The target is a universal stress protein from Algoriphagus, possibly a single domain of it: MYQKIALAIAFSPRIEALISETKRLVELFESELILIHVGKKTDELVQKLEGLVENAQLPKDRTKIIWKEGKPGKMILEACRDEKVDLLVAGALKMKVF

The starting binder is a nanobody (VHH), numbered sequentially along its chain: QVQLQESGGGLVQAGGSLRLSCAASGSTFSSYTMGWYRQAPGKQRELLASIIYDGSADYADSVKDRFTISRDNAKNTVYLQINSLKPEDTAVYYCNSRDPDNIFDPEEYWGQGTQVTVSS

Computed backbone of the complex, before any changes:
């Protein structure tokens, strides 16, 4: 089963829906959750992302946030390899099984 | 597909201000991440400011206190207010657009640029 699920997060209008659907998968499989964002790490965006985690009631004890800079596709896949992710969820609920 | 057109550049005295505009056409503007870049002759293009769908903005440290990005989703337009201009701000200013959700086939769209020239 999927022990580690990653969610590739972009700041788009779909972010809350994507988090909600990923939460259902995390609960179903009792997974660790890795949130991956590619972009400049700023205090404002960190607070925004932490607020989204809190508001969605994601399991903080099993949720890790990874910030990367670079080309999004490359950096997301690199983070997935490094963290040994089983399932990647990205925009529009696209999923990649590893 | 997005087409971007910058305007509002020109010649301005040091200490002056300009408001740059970028009109977008084609695809949905309101969900896209928009940005402003500049490129001076012989230098690399640098990111100045970006703004996400809900109006949250980020700035390069070099311009944070003088530049303000904003967007008007009803008019499909992003703005850059550039204040307290210095001769070193002389550059071509470019508008950029991208779909933040398209991580595996990223397309960026660029305008043709608008010249800003700051004289002493």
């Amino acid at each position: 089963m999927y022990q580690k699920i990653a969610l590739a997060i972009a700041f788009s209008p779909r972010i809350e829906a994507l988090i909600s659907e990923t939460k259902r998968l995390v609960e179903l499989f009792e997974s660790e959750l890795i949130l991956i964002h590619v972009g400049k790490k700023t205090d404002e965006l960190v607070q925004k992302l932490e607020g989204l985690v809190e508001n969605a009631q994601l399991p903080k004890d099993r949720t890790k946030i990874i910030w990367k800079e670079g080309k999004p596709g490359k950096m997301i896949l690199e983070a997935c390899r490094d963290e040994k992710v089983d399932l990647l969820v990205a925009g529009a609920l696209k999923m990649k099984v590893f | 597909q997005v087409q971007l057109q910058e305007s509002g550049g020109g010649l301005v005295q040091a200490g002056g201000s300009l408001r740059l505009s970028c009109a977008a056409s084609g695809s949905t503007f309101s969900s896209y991440t928009m940005g402003w870049y500049r490129q001076a002759p012989g230098k690399q293009r640098e990111l100045l400011a970006s703004i996400i769908y809900d109006g949250s903005a980020d700035y390069a440290d070099s311009v944070k206190d003088r530049f303000t990005i904003s967007r008007d989703n009803a008019k499909n337009t992003v703005y850059l207010q550039i204040n307290s201009l210095k001769p070193e701000d002389t550059a071509v200013y470019y508008c950029n657009s991208r779909d933040p959700d398209n991580i595996f086939d990223p397309e960026e769209y660029w305008g043709q640029g608008t010249q800003v020239t700051v004289s002493s």

All structures and outcomes here come from computation, and no affinity has been measured.

## Mutant 1

With the starting nanobody as the reference, how do I52V in CDR2 and P100T in CDR3 fare together?

The pair is computed to be unfavorable. In the reference, I52 rests against target F11 and K48, and P100 against target S12. The mutant cannot be placed reliably on the target. A shorter side chain at 52 or a looser CDR3 could be responsible.

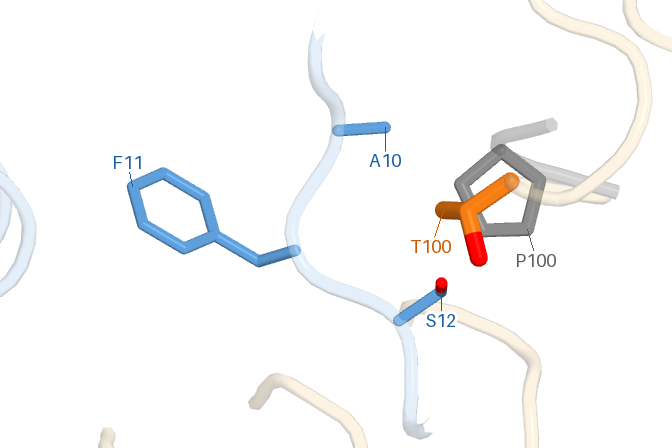
P100T beside target A10, F11 and S12, with the old side chain gray, the new one orange and target residues blue. In every panel, a dashed line is a polar contact in that particular model; the discussion ignores those that don't recur across predictions.

## Mutant 2

What does D101G in CDR3 do on its own?

It is predicted to impair binding. Binder D101 hydrogen-bonds to target S12 and forms a salt bridge with R14. Glycine has no side chain for either job, which may explain why the binding mode becomes uncertain.

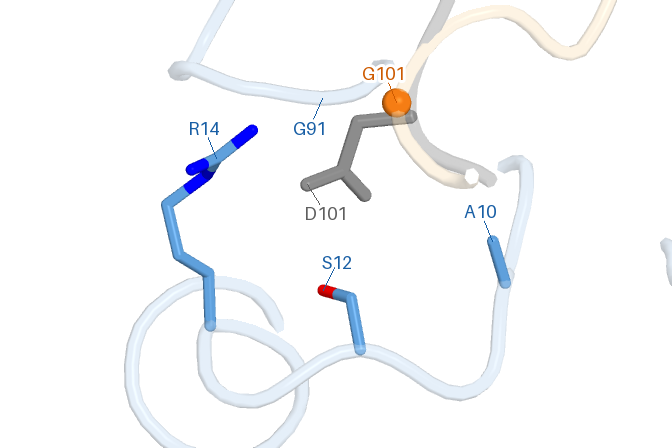
D101G, laid onto the reference pose, near target A10, S12, R14 and G91.

## Mutant 3

How does D101L, at the same position, compare with the reference?

It comes out behind in the prediction, with no dependable pose. Leucine is close to aspartate in size but cannot accept a hydrogen bond from target S12 or pair with R14. Filling the space is apparently not enough.

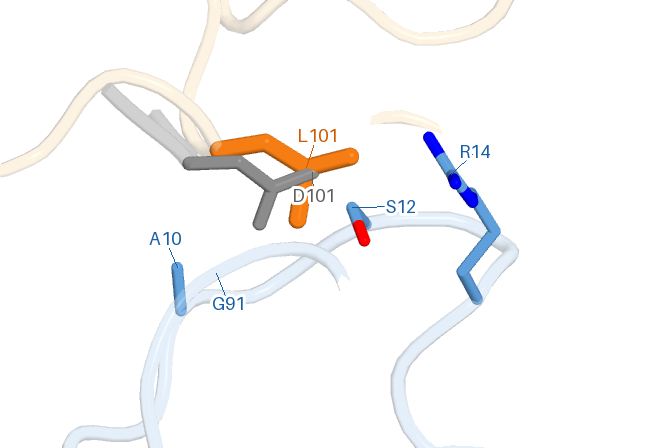
D101L near target A10, S12, R14 and G91.

## Mutant 4

What happens when S56K and A57L in CDR2 accompany D101L and F104I in CDR3?

The set is predicted to diminish binding, and its placement is unresolved. Binder S56 and A57 only graze the target around E44, whereas F104 lies against the nonpolar L77, L88 and A90. Since D101L is unfavorable alone, the other mutations cannot be judged individually.

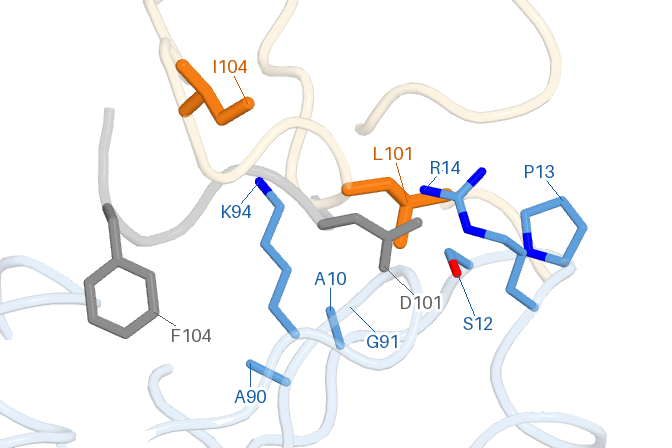
D101L and F104I, laid onto the reference pose, near target S12, R14, A90 and K94.

## Mutant 5

What is the effect of Y32N in CDR1 together with S56T, D101L and E107K?

The combination is computed to be unfavorable and yields no trustworthy pose. Binder Y32 and E107 have no consistent target contact in the reference, and S56 is marginal. Losing the polar contacts of D101 could again be explanation enough.

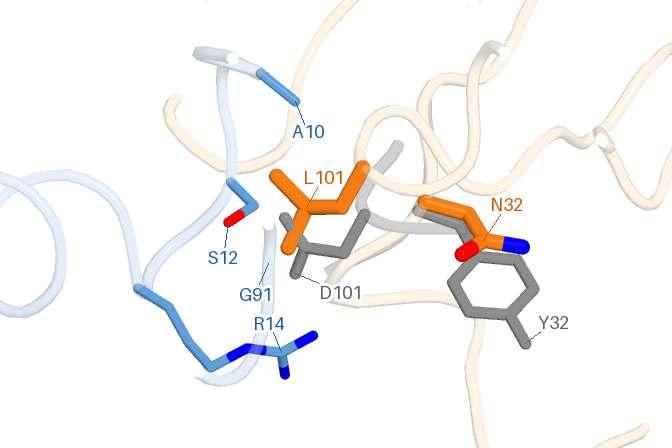
D101L and Y32N, laid onto the reference pose, with target A10, S12, R14 and G91.

## Mutant 6

Does I52L in CDR2 change the prediction?

It is predicted to be tolerated, leaving the design about level, and the reference stays. Leucine meets target F11 and K48 just as isoleucine does, so the site seems to accept either shape. Binder Y53 gains a hydrogen bond to the target S12 backbone, without evident benefit.

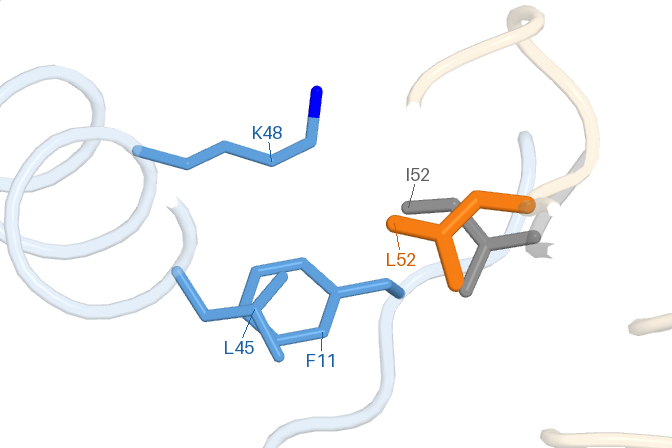
I52L among target F11, L45 and K48.

## Mutant 7

How does D54N in CDR2 fare?

This mutation is predicted to be damaging, and the pose becomes doubtful. Binder D54 forms a salt bridge with K48 on a target helix. Asparagine gives up the charge without offering extra nonpolar surface in exchange, which plausibly accounts for the result.

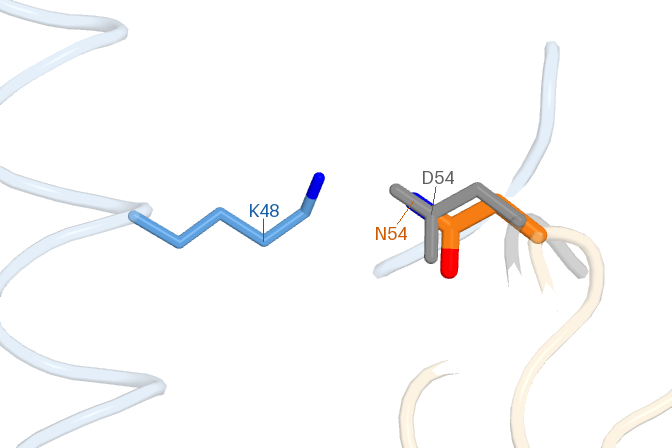
D54N beside target K48.

## Mutant 8

What follows from the neighboring CDR2 mutations I52T and Y53L?

The mutant comes out behind in the prediction and has no reliable placement. Binder Y53 normally covers the target loop of F11, S12 and P13, while I52 also touches F11. Both replacements are smaller and threonine is more polar, so either could weaken that cover.

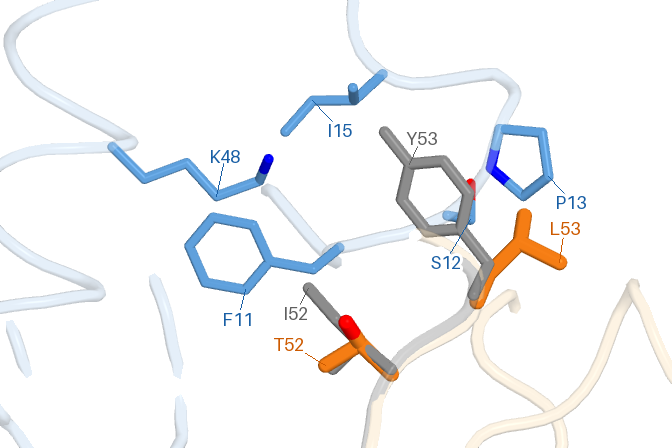
Y53L and I52T, laid onto the reference pose, near target F11, S12, P13 and K48.

## Mutant 9

What does S31A in CDR1 do?

It is computed to be about neutral, so it is not kept. Alanine touches target P13 as serine does, suggesting that the hydroxyl matters little. A salt bridge appears between binder D58 and target K40, but the outcome hardly moves.

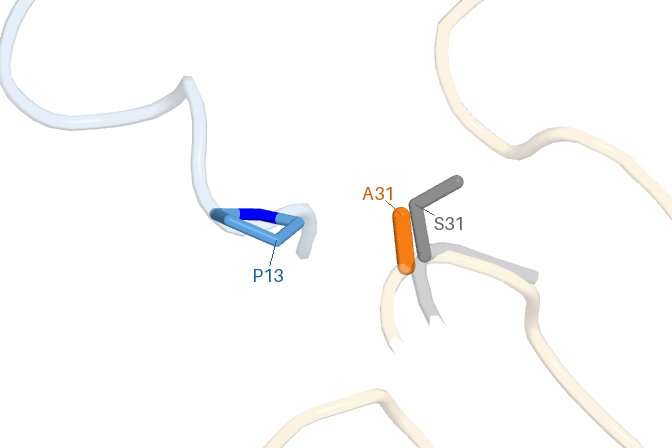
S31A beside target P13.

## Mutant 10

How does F104W in CDR3 compare with the reference?

It is predicted to improve binding and becomes the new reference. Tryptophan keeps phenylalanine's contacts with target L77, L88 and A90 and also reaches G73. Its larger ring probably covers this nonpolar patch between helix and strand more fully. Elsewhere, binder D58 pairs with target K40, and binder P106 replaces I103 against target P72.

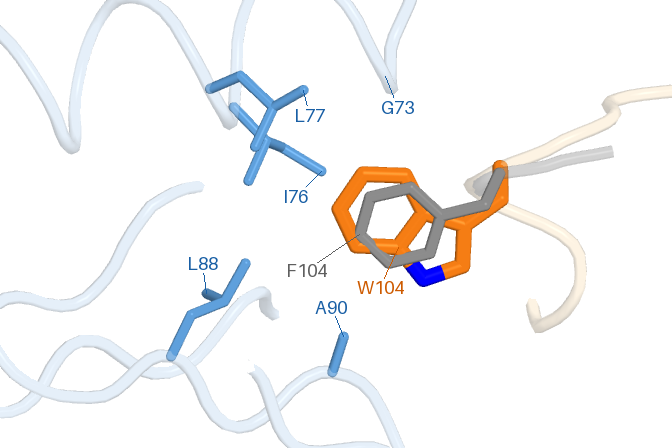
F104W among target G73, I76, L77, L88 and A90.

## Mutant 11

With W104 in place, what do S56Y in CDR2 and I103F in CDR3 do?

They are predicted to boost binding greatly, and both enter the reference. Binder Y56 retains serine's hydrogen bond to target E44, adds one to T42, and lies against E44 and L45. Binder F103 keeps isoleucine's contacts with target I76 and A90 and its backbone hydrogen bond to G73. It also reaches A8, I9, A10 and P72, which binder P106 no longer touches. Both rings appear to fill available space, though their contributions cannot be separated.

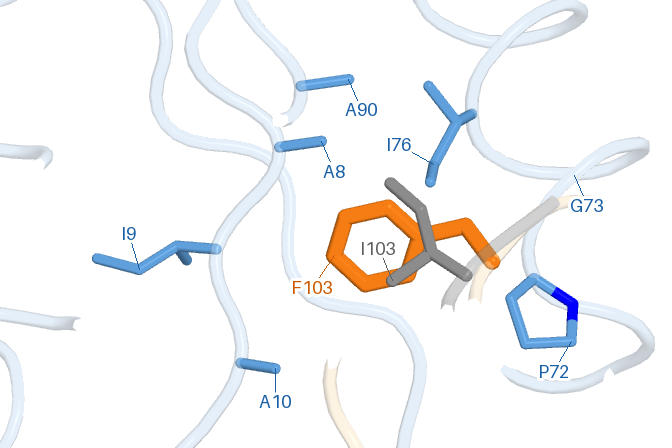
I103F among target A8, I9, A10, P72, G73, I76 and A90.

## Mutant 12

What is the outcome of P100Q and F103N, both in CDR3?

The mutant comes out far behind in the prediction. Binder Q100 sits more closely against target A10, F11 and S12 than proline does. N103 hydrogen-bonds to the backbone of target A8 and G91 but gives up I9, P72, I76 and A90, and binder Y56 loses its bond to T42. The new polar contacts probably cannot replace a buried aromatic ring.

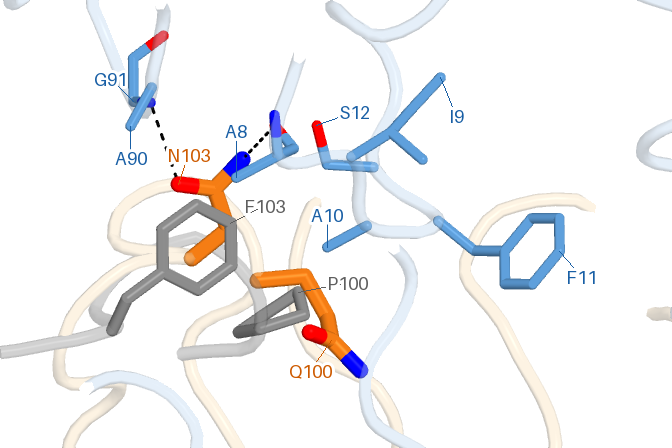
F103N and P100Q near target A8, A10, F11, S12, A90 and G91.

## Mutant 13

How do Y53Q and D58H in CDR2 fare?

They are predicted to be severely damaging, leaving the pose undetermined. Glutamine removes the ring that lies on target F11, S12 and P13, and histidine removes the negative charge paired with target K40. Either loss could matter.

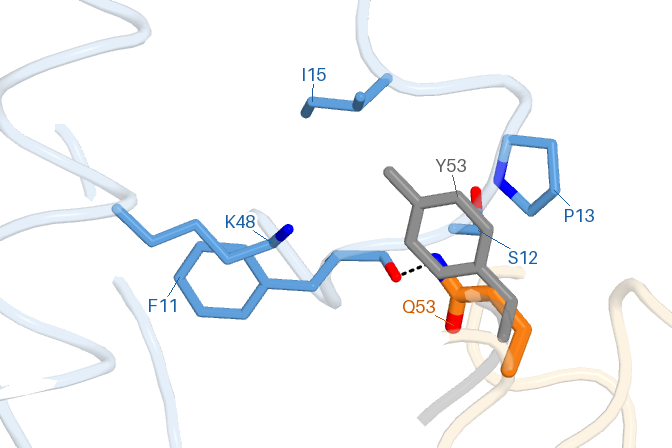
Y53Q near target F11, S12, P13, I15 and K48.

## Mutant 14

What happens with Y56F in CDR2 and W104H in CDR3?

The pair is computed to be strongly unfavorable. Binder F56 touches target E44, L45 and K48 but lacks the hydroxyl that bonds to T42 and E44. The smaller, more polar H104 makes no lasting contact where tryptophan meets target G73, L77 and L88. Binder D58 also trades its salt bridge with K40 for a position near the like-charged target E44. Both the CDR2 and CDR3 patches seem to suffer.

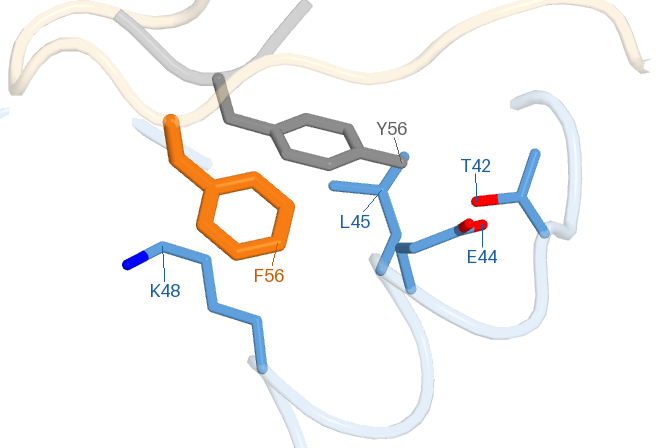
Y56F beside target T42, E44, L45 and K48.

## Mutant 15

What do Y53R in CDR2 and W104S in CDR3 do together?

They are predicted to impair binding sharply, and no convincing pose emerges. Arginine brings a flexible, charged chain to the uncharged target loop at F11 to P13. Serine is presumably too small and polar to cover target L77 and L88. Neither effect is isolated here.

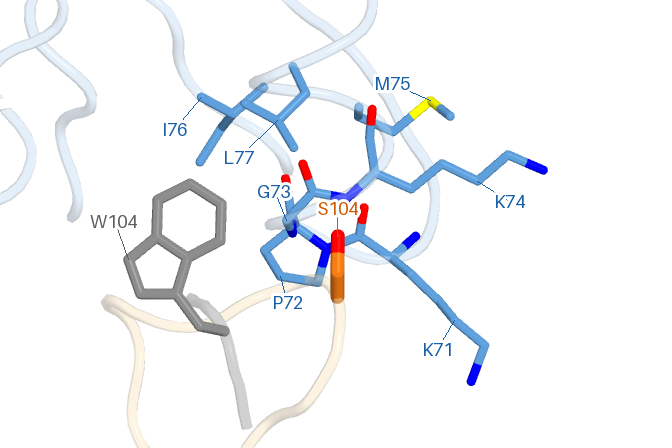
W104S, laid onto the reference pose, near target P72, G73, I76 and L77.

## Mutant 16

How does the combination of S31G, I52M, D54F and E108D fare?

It is predicted to be advantageous, and the whole set enters the reference. Binder M52 keeps target F11 and adds L45. F54 exchanges aspartate's salt bridge for contact with target F11 and K48, probably along the lysine's hydrocarbon stem. G31 only brushes target S12 and P13, and D108 makes no regular contact.

Extra nonpolar contact around F11 is a plausible cause, though no single mutation can be credited. Unlike the earlier asparagine, F54 offers a broad surface in return for the lost charge. Binder D101 also loses its salt bridge to target R14, so that pairing appears dispensable here.

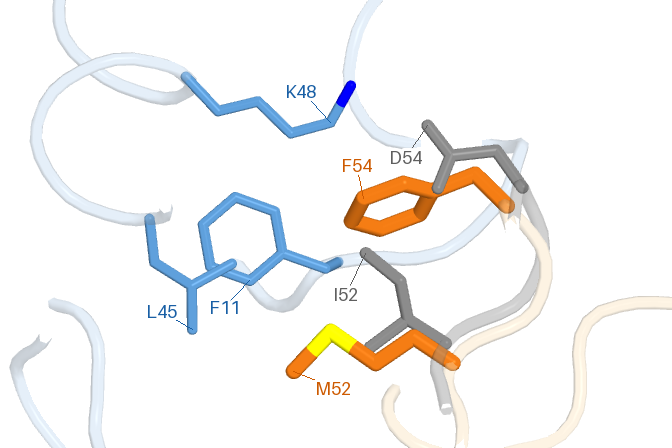
I52M and D54F among target F11, L45 and K48.

## Mutant 17

What is the effect of Y53F and Y56R in CDR2?

The pair is predicted to diminish binding. Binder F53 preserves tyrosine's contacts with target F11, S12 and P13. R56 stays against target E44 and L45 and forms a salt bridge with E44, but no longer hydrogen-bonds to T42. Binder D99 and D101 gain salt bridges to target R14, while D58 loses its own to K40. The contacts do not clearly explain the decline.

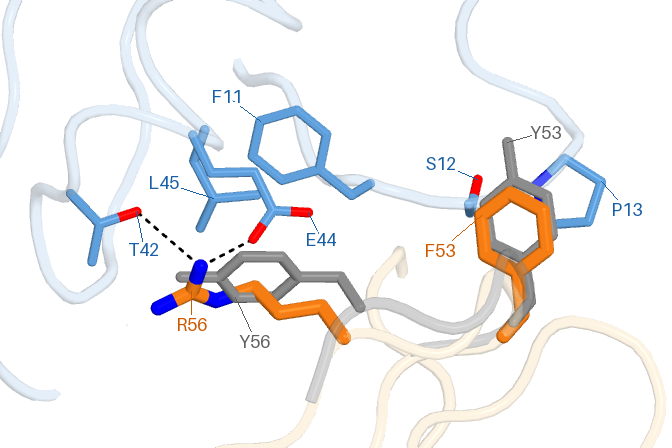
Y56R and Y53F near target F11, S12, P13, T42, E44 and L45.

## Mutant 18

How do G31Y in CDR1 and D101Q in CDR3 compare with the reference?

They come out behind in the prediction. Binder Y31 reaches target P13 and R14, and W104 gains a hydrogen bond to the target G73 backbone. Q101, however, touches target A10 and loses aspartate's hydrogen bond to S12. That loss fits the glycine and leucine results at 101, although Y31 may contribute.

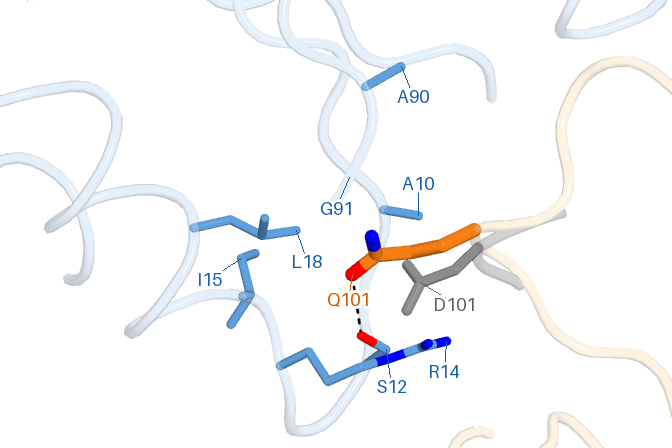
D101Q near target A10, S12, R14, A90 and G91.

## Mutant 19

What follows from D58S, P100M, D101G and F103Y?

The set is computed to be highly unfavorable, with no credible placement. It removes the binder's salt bridge to target K40 and its hydrogen bond to S12, replaces a rigid proline, and adds a hydroxyl to a ring in nonpolar surroundings. D101G is unfavorable alone in the starting design, but the other mutations may add to the damage.

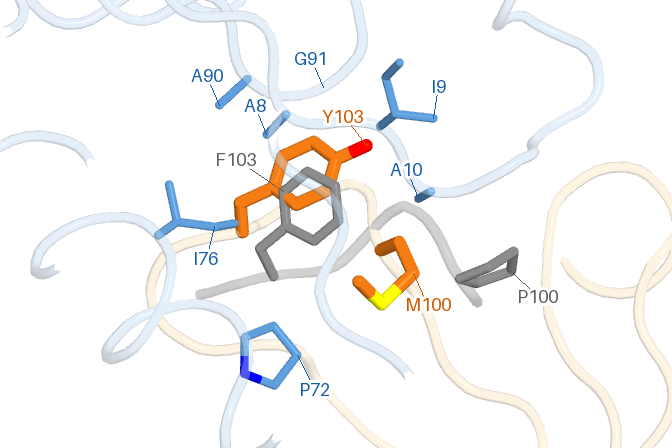
F103Y and P100M near target A8, A10, P72, I76 and A90.

## The resulting design

Mutant 16 is the best design overall, carrying S31G, I52M, D54F, S56Y, I103F, F104W and E108D. It comes out far ahead of the start in the prediction, with a confidently modelled interface.

Its sequence is: QVQLQESGGGLVQAGGSLRLSCAASGSTFSGYTMGWYRQAPGKQRELLASIMYFGYADYADSVKDRFTISRDNAKNTVYLQINSLKPEDTAVYYCNSRDPDNFWDPEDYWGQGTQVTVSS

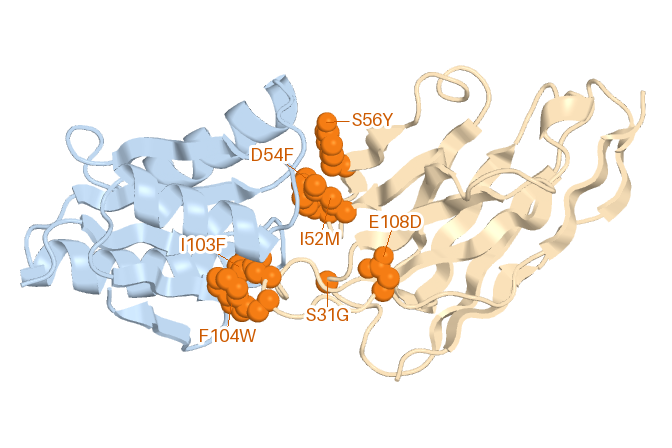
The whole final complex, with the target pale blue, the binder pale orange and side chains that differ from the start as orange spheres.

## What the target wants

The predictions favor large aromatic side chains in CDR3. Binder F103 fits among target A8, I9, A10, P72, I76 and A90 while its backbone bonds to G73. W104 covers target G73, I76, L77, L88, A90 and K94, and is the only mutation with a predicted benefit shown in isolation. Nearby, the predictions favor keeping P100 and especially D101, which hydrogen-bonds to target S12.

In CDR2, they favor nonpolar and aromatic cover around target F11, supplied by M52, Y53 and F54. Tyrosine at 56 suits the site by combining a ring against target E44 and L45 with a hydroxyl for T42, and D58 supplies a negative partner for target K40. Most of these preferences rest on combined mutations. Small residues suffice at binder position 31.

The predictions argue against replacing D101, neutralizing D54 without adding nonpolar contact, or putting smaller or more polar side chains at 53, 103 and 104. New hydrogen bonds and salt bridges do not by themselves ensure better predicted binding.